The site on this peptidylprolyl isomerase poses a mixed chemical problem: a binder has to cover a hydrophobic patch while satisfying the arginines beside it and the polar, charged loops around it.

The target sequence is: MTTEAGTIEILLDPVRAPVTVANFMRYVDAGQYNGGVFHRTVTMDNQPNNDVKIEVIQGAVNPDYRDDSYPPNSGFDPIPLERTSTTGLKHVDGAISMARMGPDTATSGFFFCIGDQPELDFGGKRNPDGQGFAAFGRVTRGMDVIRKIQMSPRENQRLMPPVVITKVERKTR

The starting design, an 82-residue minibinder, is: MDYPSEEEYKEFVRIKRLLEEGDYGEALRLLRRFIEERGLSEHIREKLRKAERAFAEGDDAEFARVGQLVIDEINNVLFERV

The two are predicted to dock like this:
Amino acid sequence: MTTEAGTIEILLDPVRAPVTVANFMRYVDAGQYNGGVFHRTVTMDNQPNNDVKIEVIQGAVNPDYRDDSYPPNSGFDPIPLERTSTTGLKHVDGAISMARMGPDTATSGFFFCIGDQPELDFGGKRNPDGQGFAAFGRVTRGMDVIRKIQMSPRENQRLMPPVVITKVERKTR
Amino acid sequence: MDYPSEEEYKEFVRIKRLLEEGDYGEALRLLRRFIEERGLSEHIREKLRKAERAFAEGDDAEFARVGQLVIDEINNVLFERV
Repeated sequence: MTTEAGTIEILLDPVRAPVTVANFMRYVDAGQYNGGVFHRTVTMDNQPNNDVKIEVIQGAVNPDYRDDSYPPNSGFDPIPLERTSTTGLKHVDGAISMARMGPDTATSGFFFCIGDQPELDFGGKRNPDGQGFAAFGRVTRGMDVIRKIQMSPRENQRLMPPVVITKVERKTR
Repeated sequence: MDYPSEEEYKEFVRIKRLLEEGDYGEALRLLRRFIEERGLSEHIREKLRKAERAFAEGDDAEFARVGQLVIDEINNVLFERV
């Protein structure tokens, strides 16, 4: 993943989270993250709507692909939630995971964990339904880039300007 | 706990389109009803009041900025959560 703030390398786990990885790669292979953005930053001091605090940055597809479909997406069907209790993939520092509405509603929105985020695991309290989020990989290089994005200019949780994702591609080795 | 219905999402999309089209009075009326009907947080309601004041004062730059913050907070709480 190449961004305006630098390069991020991610190792995905298709053995443990096959549905979530296949879905994410569907958007990657369609080129939909090329020209996408990190639009939301979550710090310990900017979460007035939530008593259970986390630290993440949230990314989205290129806005040119978004449509008004329910749940919010850009052309591919939502996927079932692959819970951390089943996969064994926990929200540790540098975990990549899927944003969602209800449990089986994830499409293209994703986030990176900054520090360990156990409240995002199954049984965690960040989402009131207790189902957690589908972690599906981990950053292998570029956590410094992720921390830089988190602390970029913002108003509330809105990155201003959003940080552009210039390209997301398979790495051959 | 229930998450938003398709009808609720379409209502939110309609509000966003009214903002884009410059129909600010109608957008604010529907946005206030949307927030109140769902019991959304006092922080979101404070931002709504700030947007309503900016509209009443004719401060278009402030209205655009704060209106977008309200839309973002609703999206983050209801539709694209983490």

All structures and outcomes here are computed rather than measured.

The binder's N-terminal loop and first helix lie against target Asp68, Tyr70 and Met101. Its fourth helix forms salt bridges with target Glu155 and Arg158, and its C-terminal tail reaches target Phe111 and Leu120. Each mutant is made from the current lead and compared with it.

The first mutant combines Glu21 to Ala with Val82 to Pro, and its affinity in silico improves over the starting design. Binder position 21 has no steady target contact either way. At the tail's tip, Val82 touches target Phe111 and Leu120, with a backbone hydrogen bond to Arg126. Proline keeps both hydrophobic partners, adds target Ile54 and Phe133, and bonds through its backbone to target Arg40. Binder Asn76 and Glu80 gain hydrogen bonds to target Gln157 and Asn73, respectively. A proline ring plausibly suits an enzyme that acts on prolines, although neither substitution is tested alone. Both are carried forward.

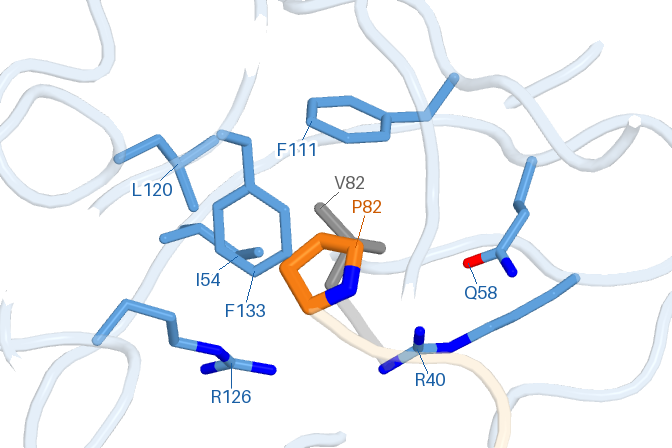
Val82 to Pro is shown near target Arg40, Ile54, Phe111, Leu120 and Phe133, with the old side chain gray, the new one orange and target residues blue. Here and below, any dashes link polar atoms that lie close in one sampled model; the text goes by what most predictions agree on, which may be fewer bonds.

For Glu6 to Ile with Lys16 to Tyr, both in the first helix, the predicted change in binding is a large decrease. Isoleucine rests against target Tyr70 as glutamate does, while tyrosine removes a positive charge near target Arg66 but finds no lasting partner. Binder Glu80 loses its bond to target Asn73. These modest changes do not explain so large a drop.

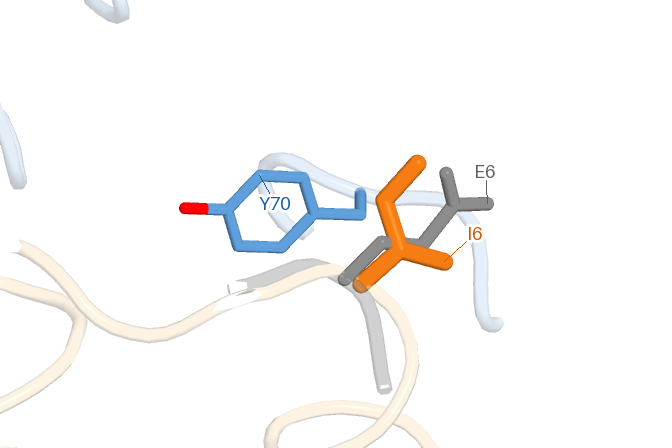
Glu6 to Ile is shown beside target Tyr70.

With Glu80 to Asn, the interface is predicted to bind worse. This tail glutamate forms a salt bridge with target Arg66, touches Pro72 and hydrogen-bonds to Asn73. Asparagine gives up all three, bonding to target Gln58 and Arg40. The shorter, neutral side chain probably lacks the reach and charge to hold that target loop.

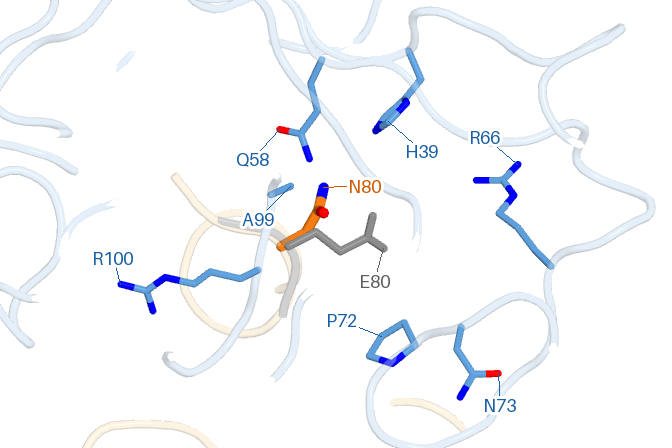
Glu80 to Asn is shown among target Gln58, Arg66, Pro72 and Asn73.

The mutant pairing Asp2 to Glu with Arg81 to Glu declines sharply in computed affinity. Binder position 2 makes no stable contact in either form. In the tail, Glu81 keeps the backbone bond to target Arg100 and the contact with Phe133, and adds a bond to Asn127, while binder Glu80 loses target Asn73. Charge reversal may unsettle an already acidic tail, but the two substitutions are not separated.

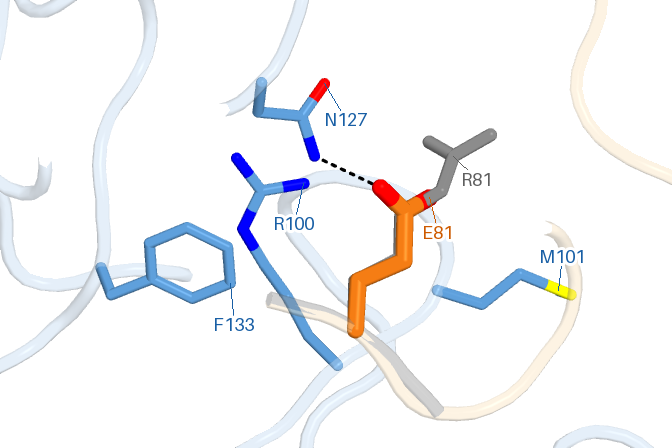
Arg81 to Glu is shown with target Arg100, Met101, Asn127 and Phe133.

Ser5 to Asp with Leu69 to Phe gives a decrease in predicted binding. Binder position 5 only grazes target Tyr70 before and after. On the fourth helix, phenylalanine keeps leucine's contact with target Glu155 and adds Arg158 and Met160, but binder Arg65 no longer packs against that glutamate. The ring may displace its neighbor, or the added acid may carry the cost.

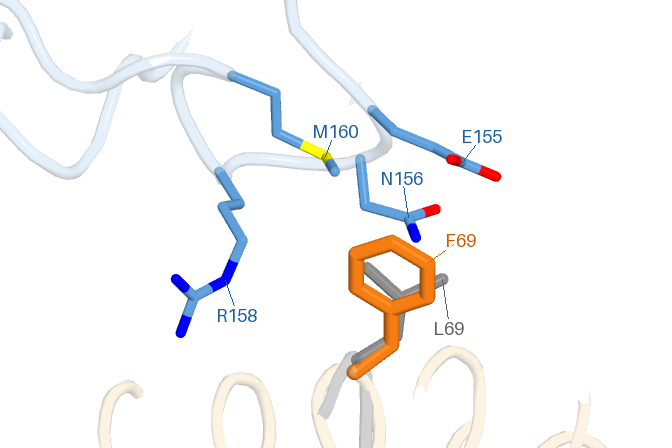
Leu69 to Phe is shown against target Glu155, Asn156, Arg158 and Met160.

With His43 to Tyr and Glu80 to Asp, the modelled interface binds worse. On the third helix, tyrosine extends histidine's contact with target Pro48 to Asn49, while binder Ile44 and Val77 lose that asparagine. Binder Asp80 bonds to target Gln58 and Arg40 but gives up Arg66, Pro72 and Asn73, much as Asn80 does. This suggests that charge needs glutamate's length here, though the tyrosine may also contribute.

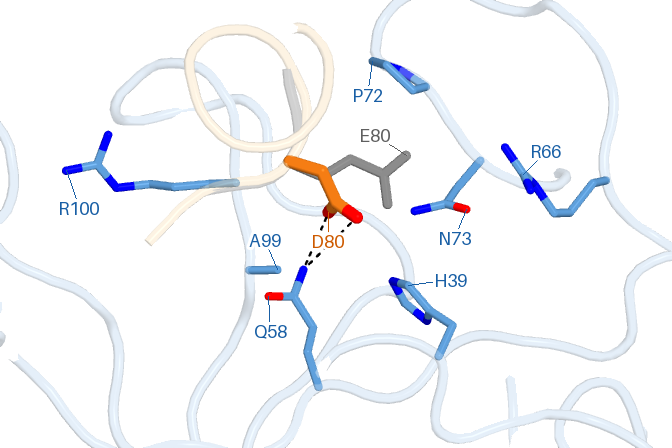
Glu80 to Asp is shown among target Gln58, Arg66, Pro72 and Asn73.

In silico, the Asn76 to Asp mutant's affinity declines relative to the current lead. This fourth-helix residue stays against target Arg40 and gains a salt bridge to it, but loses its hydrogen bond to target Gln157. Binder Glu73 picks up target Asn156. Aspartate lacks the amide's hydrogen-bond donor, and the new ion pair may not repay the cost of desolvating a charge.

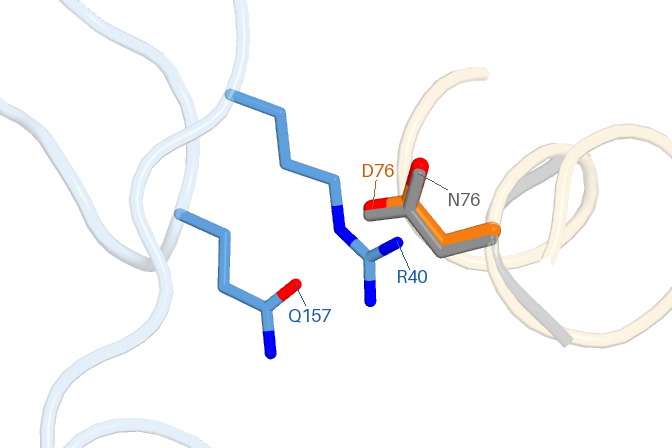
Asn76 to Asp is shown with target Arg40 and Gln157.

For Phe79 to Tyr, the computed change in binding is a steep decrease. At the end of the fourth helix, phenylalanine brushes target Pro72, Arg100 and Met101. Tyrosine settles on Met101, while binder Tyr9 loses target Ser69 and binder Glu80 loses target Asn73. Making room for the hydroxyl may shift both the first helix and the tail.

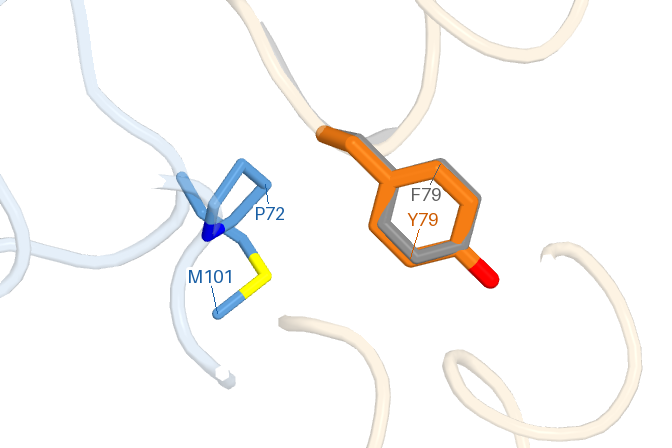
Phe79 to Tyr is shown near target Pro72 and Met101.

With Glu73 to Ser, the interface is expected to bind less well. From the fourth helix, glutamate hydrogen-bonds to target Asn49, which serine hardly reaches. Losing that bond is the likely cost, despite a new contact between binder Phe79 and target Met101.

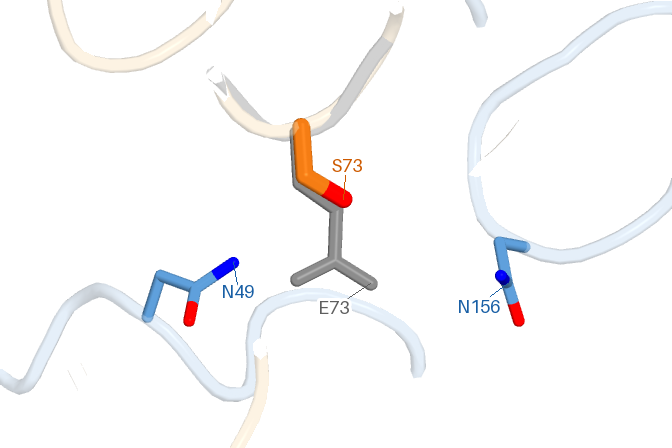
Glu73 to Ser is shown with target Asn49 and Asn156.

The Glu73 to Asp mutant's predicted affinity improves over the current lead. Aspartate keeps both the charge and the hydrogen bond to target Asn49, so the contacts alone do not explain the gain. With one fewer rotatable bond, it may give up less freedom to make the same interaction. This substitution is carried forward.

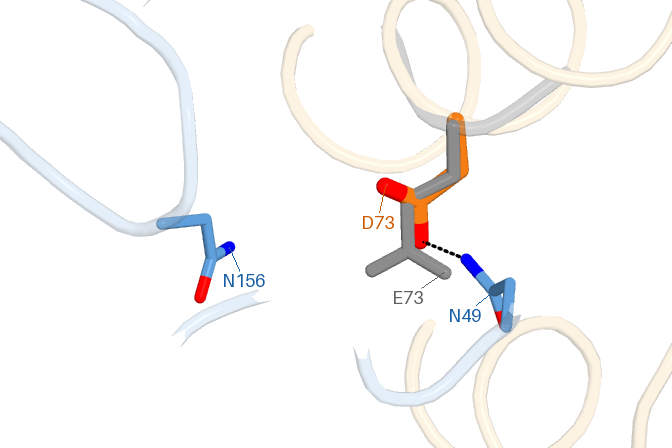
Glu73 to Asp is shown with target Asn49 and Asn156.

Arg81 to Thr brings essentially no change in predicted binding. Threonine preserves the backbone pairing with target Arg100 and adds hydrogen bonds to that residue's backbone and to target Asn127. It loses target Phe133, and binder Val77 loses target Asn49. The gains and losses appear to cancel, and the current lead keeps arginine.

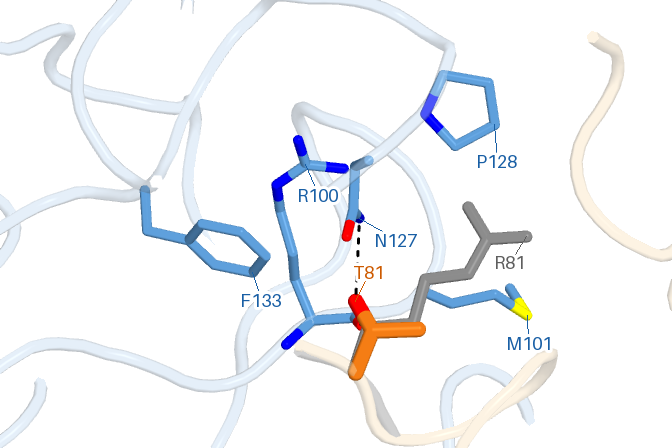
Arg81 to Thr is shown with target Arg100, Asn127 and Phe133.

With Arg81 to Pro and Pro82 to Val, the interface is predicted to bind far worse. Binder Pro81 keeps the backbone bond to target Arg100 but trades Phe133 for packing against Arg100 and Met101. Valine retains target Ile54, Phe111 and a backbone bond to Arg126, which Pro82 also makes in the current lead. It gains target Val56 and Ala99 but loses Leu120, Phe133 and Arg40. Binder Asp73 and Asn76 also lose their hydrogen bonds, suggesting that moving the proline reseats the tail and disturbs the adjoining helix.

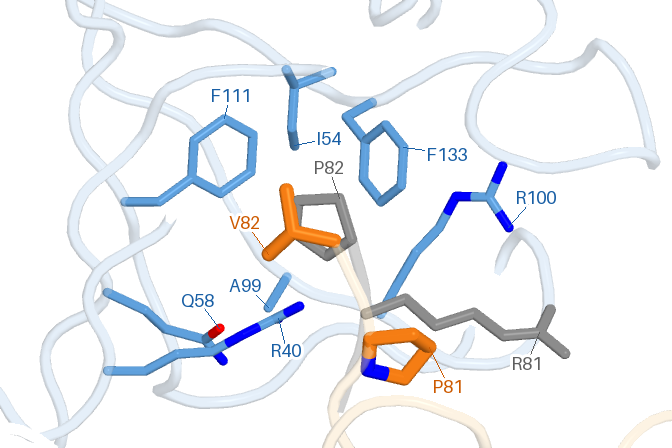
Arg81 to Pro and Pro82 to Val are shown among target Arg40, Ile54, Arg100, Phe111 and Phe133.

In silico, the Lys16 to Arg mutant's affinity is on par with the current lead. Lysine has no persistent contact in this background. Arginine forms a salt bridge with target Asp68 but also approaches target Arg66, so attraction and repulsion may balance. Lysine stays.

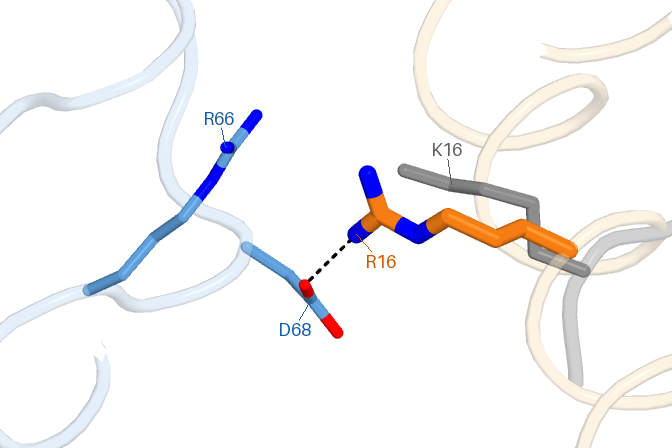
Lys16 to Arg is shown near target Arg66 and Asp68.

For Glu62 to Asp, the predicted change in binding is negligible. Neither acid engages the target steadily from this fourth-helix position, and the substitution is not kept.

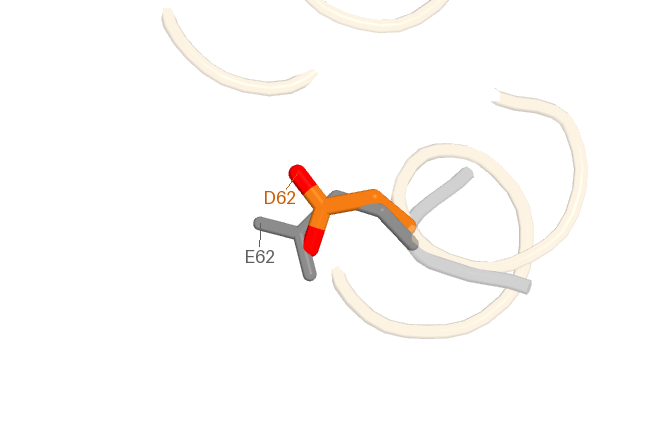
Glu62 to Asp is shown with no target residue close enough to draw.

With Arg38 to His and Arg81 to Thr, the modelled interface binds worse. Binder position 38, in the second helix, has no regular target partner either way. Threonine again bonds to target Arg100 and Asn127, this time keeping Phe133, and binder Val77 again loses target Asn49. Since Thr81 alone is neutral, the decline probably comes from His38 or the combination, for reasons the contacts do not show.

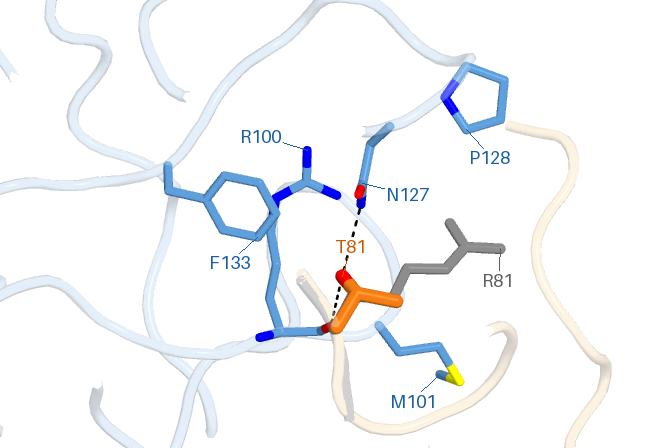
Arg81 to Thr is shown near target Arg100, Met101, Asn127 and Phe133.

The best design overall carries Glu21 to Ala, Glu73 to Asp and Val82 to Pro. It is predicted to bind far better than the start, with a confidently modelled interface.

Its sequence is: MDYPSEEEYKEFVRIKRLLEAGDYGEALRLLRRFIEERGLSEHIREKLRKAERAFAEGDDAEFARVGQLVIDDINNVLFERP

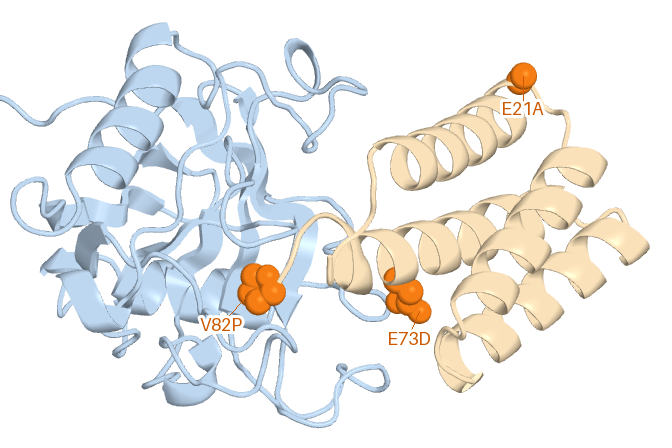
The final complex is shown with the target pale blue, the binder pale orange and the side chains that differ from the start as orange spheres.

The predictions favor a binder whose tail ends in Pro82, set against target Ile54, Phe111, Leu120 and Phe133, although that proline is only tested alongside other changes. Binder position 81 pairs with the backbone of target Arg100 and accepts arginine or threonine, while position 80 does best as a glutamate long enough to reach target Arg66. On the fourth helix, they favor a short acid at 73 for target Asn49 and a neutral amide at 76 for target Gln157. Binder Tyr3 and Tyr9 supply further packing, and Arg17, Arg65 and Asp72 supply salt bridges, all untested by substitution.

The predictions disfavor a hydroxyl on binder Phe79, a shorter side chain at 80, serine at 73, aspartate at 76 and shifting the proline to 81. Binder Ile6, Tyr16, Phe69 and Glu81 also deserve caution, though each appears only in a double mutant. Extra contacts alone do not ensure better predicted binding here, so check what each new one displaces.